# Fitting a small binder to a SiaB family kinase

One arginine stands out on the target, a SiaB family protein kinase from Candidatus Magnetobacterium casensis. It reaches from a helix to meet both backbone and side chains of a 94-residue minibinder, whose strands lie across this mostly helical site. Nobody has measured binding here; every structure and effect is computed.

Target sequence: MIDKIRFIKQHFDEEGIIVSLSGILSHSIIASVAEAVGESLEKLDINNRLVNNVFAIFIEMAQNLITYINDKGDSISNTHKDSGIILVGYDKQKNRYFVASGNTILASDKASIHDKVGKIIAMDSATLKDYYRTLRKSGQDAHSKGAGLGFAEMQRKASAPLQYSIDDISETEAFFSIKAELWEVR

Starting binder: DVSLSMRIVPDDDDDDDYTIYFAIRIRNRDDDIVLAALSRLYVDDEDDAERLVRQIEREAERAEERIRRRDDDDVEIFLVSGGGRRMMLRLPRR

Predicted starting complex, target first:
Amino acid sequence: MIDKIRFIKQHFDEEGIIVSLSGILSHSIIASVAEAVGESLEKLDINNRLVNNVFAIFIEMAQNLITYINDKGDSISNTHKDSGIILVGYDKQKNRYFVASGNTILASDKASIHDKVGKIIAMDSATLKDYYRTLRKSGQDAHSKGAGLGFAEMQRKASAPLQYSIDDISETEAFFSIKAELWEVR
Amino acid sequence: DVSLSMRIVPDDDDDDDYTIYFAIRIRNRDDDIVLAALSRLYVDDEDDAERLVRQIEREAERAEERIRRRDDDDVEIFLVSGGGRRMMLRLPRR
């Protein structure tokens, strides 16, 4: 394994990954990383709107990931239990920032997740705005039921439609991945 | 010891709407992490958002002192907006 560390670093550099967090994730670990992400982004020569939106999307992805693990983690196999990844990066070739996350899900949840994320991505700007306002006015707090408000926040703040993938691991488990891209308008 | 990262994010479509995104971590005297949370608060006034940020800071410091003095059960932080709306943040035990 020691001989693989250089190749891992090189791959992260090629993808533009600035922050990577992988393994058993908790609120405490992610809160520590959020502090570092905010400070690192503030030191970049980019506008505050972009920094704010990257931070917001990071929080939403982290909350969605942890909520799923807390709700369903006991049903997931020990090799994938409580495991996830969150990435923050800058793709120099495309001049785009990104936030991405991934976690193991139950295969029984694939259709529900596809419907929730697909619904958000398919909305036009006016429909998304109305949907978001309805959810926001319902008085739901940050850990409200369902991931719809979080995905709506991500889609509204991202510069392009969210990208997601659900990849089968076994008959009972799949890997859910989601990515948001952001850039400055010049 | 309290670590708090917060951002007031204006809404892109509605100039009167703001969201406070925050991450909080509280450590006891032995540098053990006792409480941590990730959350957001919806606010409809910029001055109110700034006031709530200051309230969160003060209440996090009070929560850290309570943890030092007694058990480390869940902590509830109560906030009052400029319009009088009451909100509650629950910081679950990790």

That arginine is the target's Arg136. Each round edits one binder residue in the incumbent, the best design so far.

## The second strand and the tail

Does tryptophan in place of Tyr21 make a stronger binder? No, it is predicted to be weaker. The tyrosine lies against the target's Phe55, Ala56, Ile59, Glu60 and Lys157 and hydrogen-bonds to Glu153. The variant cannot be placed reliably, so we can only infer that the larger ring, lacking a hydroxyl, fits poorly.

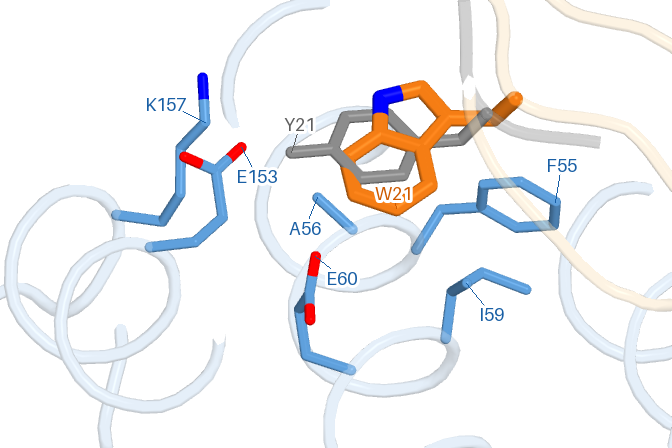
Tryptophan in place of Tyr21 near Phe55, Ile59 and Glu153, with the old side chain gray, the new one orange and target residues blue. In every panel, a dashed line is a polar contact in that particular model; the discussion ignores those that don't recur across predictions.

Is predicted binding stronger or weaker with tyrosine in place of Arg25? Neither; it is about on par. Arginine makes a salt bridge with the target's Glu35 and a hydrogen bond to Ser32, whereas tyrosine rests on Ala31 and Ser32. Packing may offset the lost polar bonds. Arg25 stays.

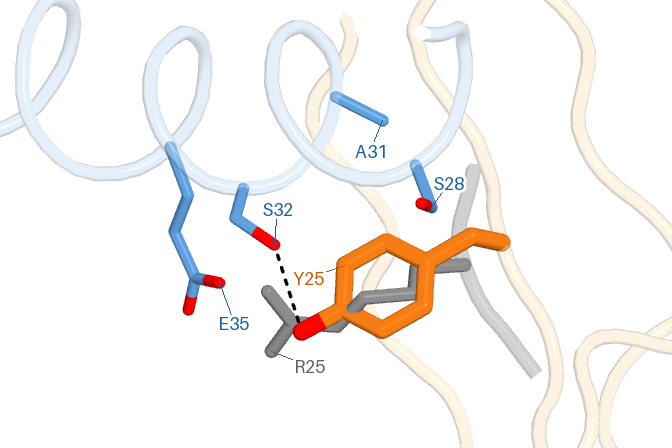
Tyrosine in place of Arg25, with the target's Ala31, Ser32 and Glu35.

Would you expect asparagine in place of Arg94 to outperform the incumbent? It does in the prediction, and the edit is carried forward. At the binder's tip, arginine grazes the target's Ser28, and asparagine only brushes Ser26, His27 and Ser28. Elsewhere, the binder's Ser5 gains a hydrogen bond to the backbone of the target's Glu35, while Arg25 loses its salt bridge there. These shifts offer no clear explanation.

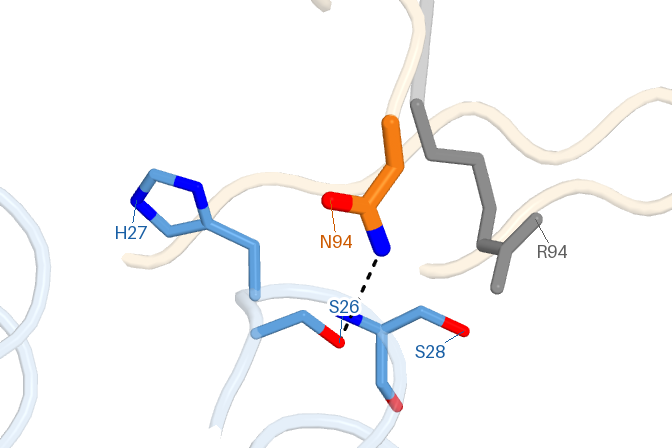
Asparagine in place of Arg94, with the target's Ser26, His27 and Ser28.

## The central strands

With asparagine in place of Leu41, does binding go down? Yes, the model says it does. This third-strand leucine touches the target's Ala142, while asparagine finds no lasting partner. A polar amide is probably a poor substitute for that hydrophobic contact.

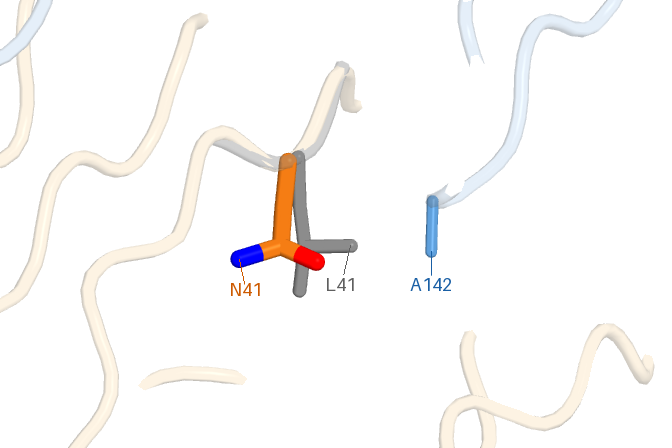
Asparagine in place of Leu41, with the target's Ala142.

How does phenylalanine in place of Tyr18 compare? Its predicted binding roughly matches the incumbent's. Both residues hydrogen-bond to the target's Arg136 through the second strand's backbone, which may be why the hydroxyl is dispensable. Tyr18 remains.

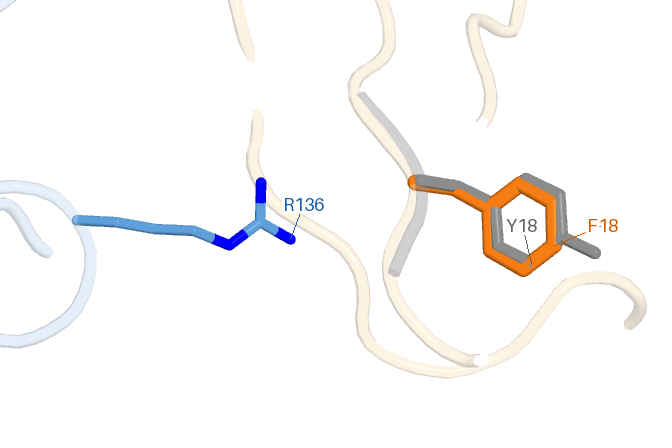
Phenylalanine in place of Tyr18, with the target's Arg136.

If we put isoleucine in place of Leu38, do we lose affinity? No, predicted affinity holds about level. From the third strand, leucine touches the target's His27, Ile30, Ala31, Ile59 and Ala62, and its backbone bonds to Gln63. Isoleucine settles against Ile30, Ala62 and Gln63. This largely nonpolar patch seems to accept either shape, and leucine is retained.

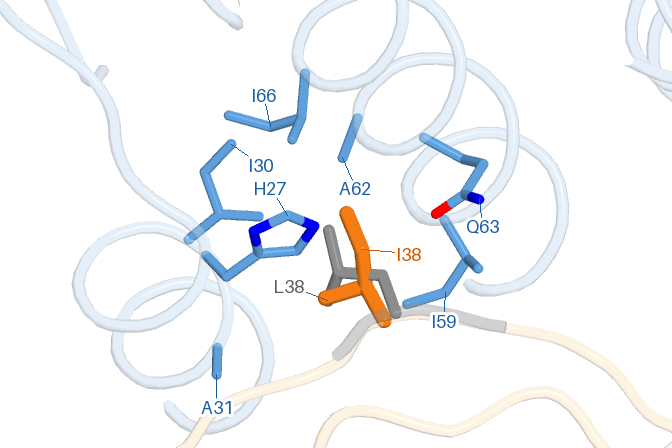
Isoleucine in place of Leu38, with the target's Ile30, Ala62, Gln63 and their neighbors.

## The acidic loop and the fifth strand

Does methionine in place of Asp13 give a stronger binder? No, a weaker one is predicted. The loop's aspartate leans on the target's Lys129 and forms a salt bridge with Arg156. Methionine still touches Arg156 but cannot pair with its charge, which likely accounts for the drop.

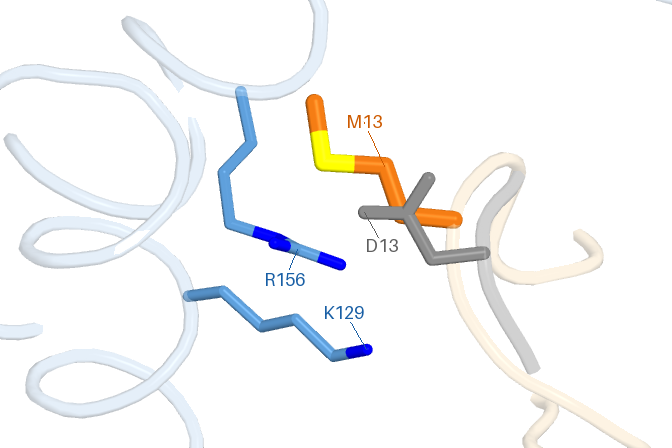
Methionine in place of Asp13, with the target's Lys129 and Arg156.

Is the binder stronger or weaker with tyrosine in place of Pro92? Much stronger, by prediction, and this variant becomes the incumbent. Proline has no persistent contact with the target, but tyrosine reaches from the fifth strand to His27. Its broad ring plausibly extends the interface, and removing proline may also suit the strand. Farther off, the binder's Arg7 gains contact with the target's Val51, and Tyr21 with Glu153.

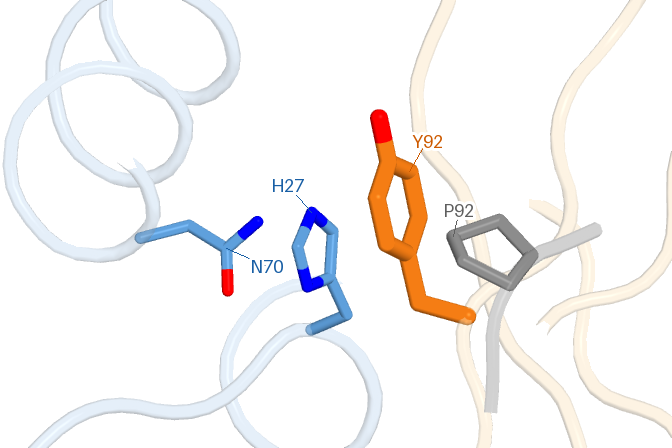
Tyrosine in place of Pro92, with the target's His27 and Asn70.

## Across the face of the sheet

Is it fair to say that arginine in place of Tyr21 outperforms the incumbent? No, it is predicted to do far worse. Tyrosine now hydrogen-bonds to both Glu153 and Lys157 of the target, and with arginine the model finds no trustworthy arrangement. A flexible, charged chain presumably cannot stand in for a ring against Phe55 and Ile59.

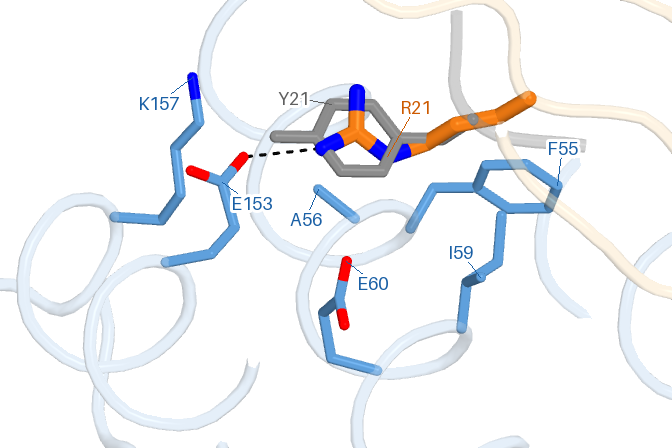
Arginine in place of Tyr21, with the target's Phe55, Ile59, Glu153 and Lys157.

Does binding fall with tryptophan in place of Tyr21, now that Asn94 and Tyr92 are present? Yes, predicted binding falls sharply. Tryptophan keeps the contacts with the target's Phe55, Ala56 and Ile59 but loses Glu60 and the hydrogen bonds to Glu153 and Lys157. An aromatic ring alone appears insufficient.

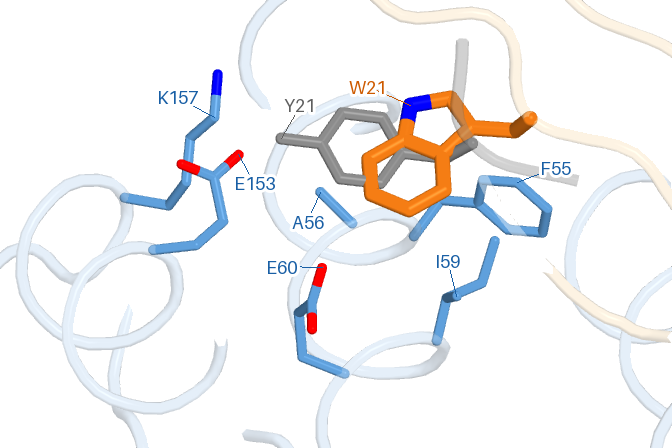
Tryptophan in place of Tyr21, with the target's Phe55, Ala56, Ile59, Glu153 and Lys157.

What does glycine in place of Ala36 do? It is expected to underperform the incumbent. Alanine sits against the target's His27 and Ser28, which glycine hardly reaches. Losing the methyl group probably leaves a gap and may loosen the third strand.

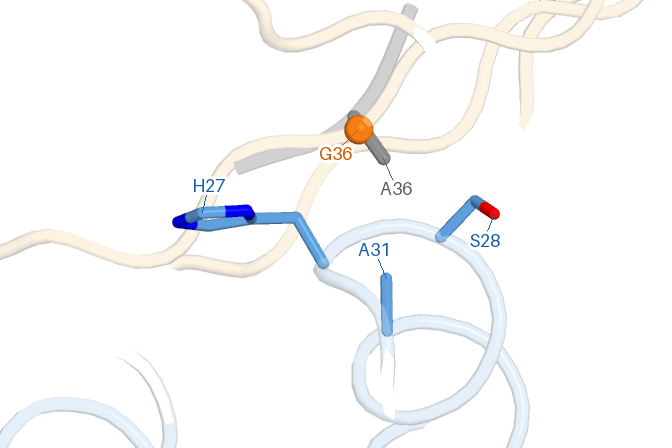
Glycine in place of Ala36, with the target's His27, Ser28 and Ala31.

Does arginine in place of Met87 cost us affinity? Yes, modelled affinity falls. Neither residue holds a contact with the target from this fifth-strand position, so the cause is unclear. The binder's Tyr21 and Arg40 both stop packing against the target's Glu153, hinting at an indirect effect.

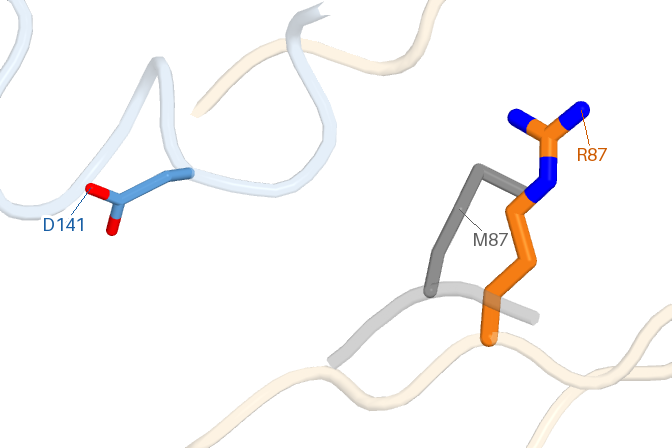
Arginine in place of Met87, with the target's Asp141.

Is the binder stronger with phenylalanine in place of Thr19? No, it is predicted to be far weaker. Threonine, on the second strand, hydrogen-bonds to the target's Arg136. Phenylalanine gives up that bond and leans on Tyr132, while the binder's Asp17 also loses its packing on Arg136. A small polar group seems better suited to the arginine than a bulky ring.

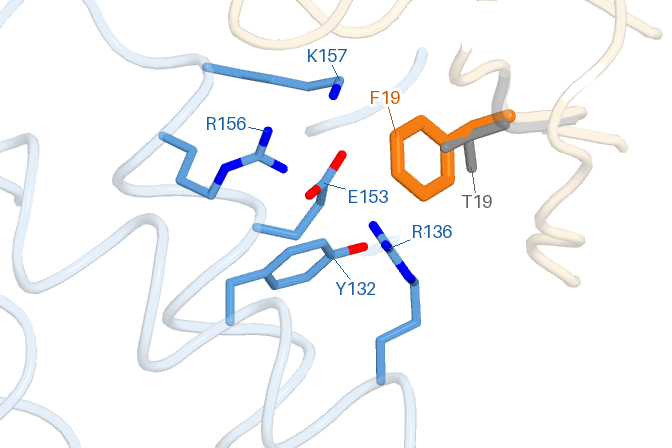
Phenylalanine in place of Thr19, with the target's Tyr132 and Arg136.

Does leucine in place of Tyr21 strengthen or weaken binding? It weakens predicted binding greatly. Like tryptophan, leucine covers the target's Phe55, Ala56 and Ile59 without bonding to Glu153 or Lys157. Taken together, the replacements suggest that this spot needs both a flat nonpolar body and a well-placed hydroxyl.

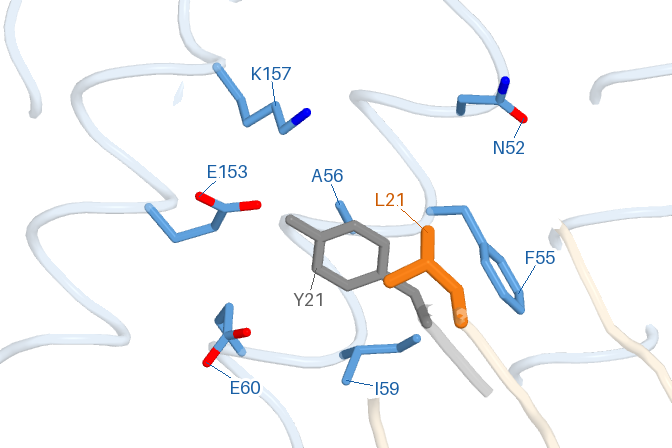
Leucine in place of Tyr21, with the target's Phe55, Ala56, Ile59, Glu153 and Lys157.

## The flanks of the interface

Can we say that isoleucine in place of Val43 beats the incumbent? No, it underperforms in the prediction. The third strand's backbone hydrogen bond to the target's Arg136 survives, but the binder's Asp17 loses its salt bridge to that arginine, and Tyr21 its packing on Glu153. The extra bulk may nudge the sheet out of position.

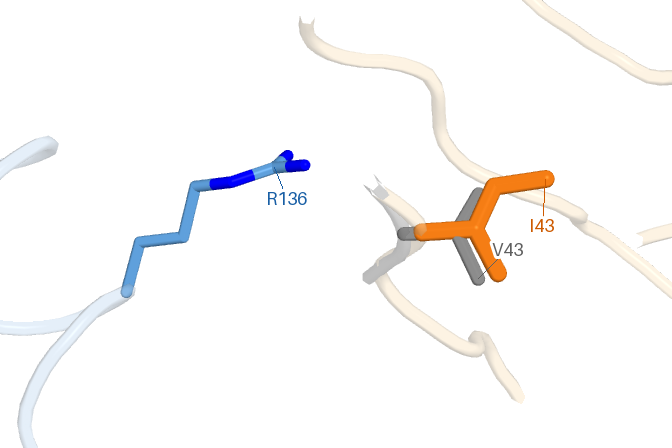
Isoleucine in place of Val43, with the target's Arg136.

With serine in place of Val9, does binding go down? Yes, computed binding declines. Valine, on the first strand, rests on the target's Asn52, whereas serine only skims Asn53 and Lys157. The binder's Tyr21 also loses its hydrogen bond to Lys157, so valine's bulk may help seat the neighboring strand.

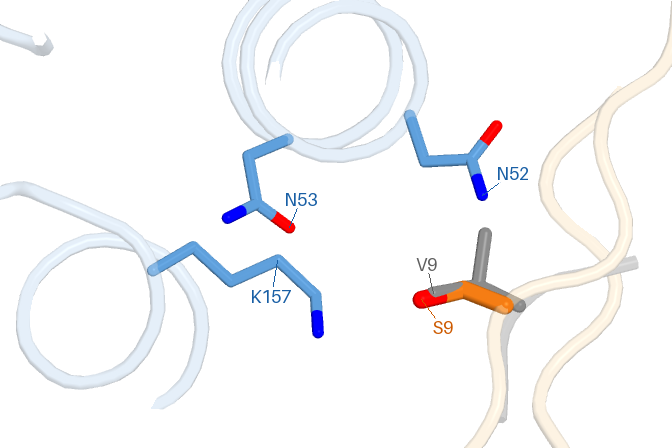
Serine in place of Val9, with the target's Asn52, Asn53 and Lys157.

## What the target asks of a binder

The best design carries asparagine in place of Arg94 and tyrosine in place of Pro92. It is predicted to bind far better than the starting binder, with a confidently modelled interface in which Asn94 now hydrogen-bonds to the target's Ser28.

Final binder: DVSLSMRIVPDDDDDDDYTIYFAIRIRNRDDDIVLAALSRLYVDDEDDAERLVRQIEREAERAEERIRRRDDDDVEIFLVSGGGRRMMLRLYRN

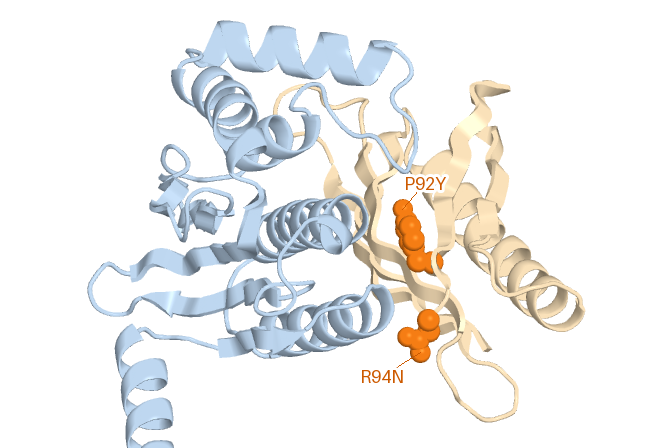
The whole final complex, with the target pale blue, the binder pale orange and the side chains that differ from the start as orange spheres.

The predictions favor tyrosine at binder position 21, spanning the target's Phe55 and Ile59 and its charged Glu153 and Lys157. Around the target's Arg136, they favor the binder's small polar Thr19 and backbone bonds from positions 18 and 43, with valine preferred at 43. The target's Arg156 appears to want an acidic partner at binder position 13.

Near the target's His27 and Ser28, the favored binder residues are Tyr92, Ala36 and Asn94. Nonpolar side chains are preferred at binder positions 9 and 41, while 18, 25 and 38 tolerate the alternatives tried without gaining from them. The predictions argue against replacing Tyr21, adding bulk at 19 or 43, stripping side-chain packing from 9, 36 or 41, neutralizing Asp13, or putting arginine at 87.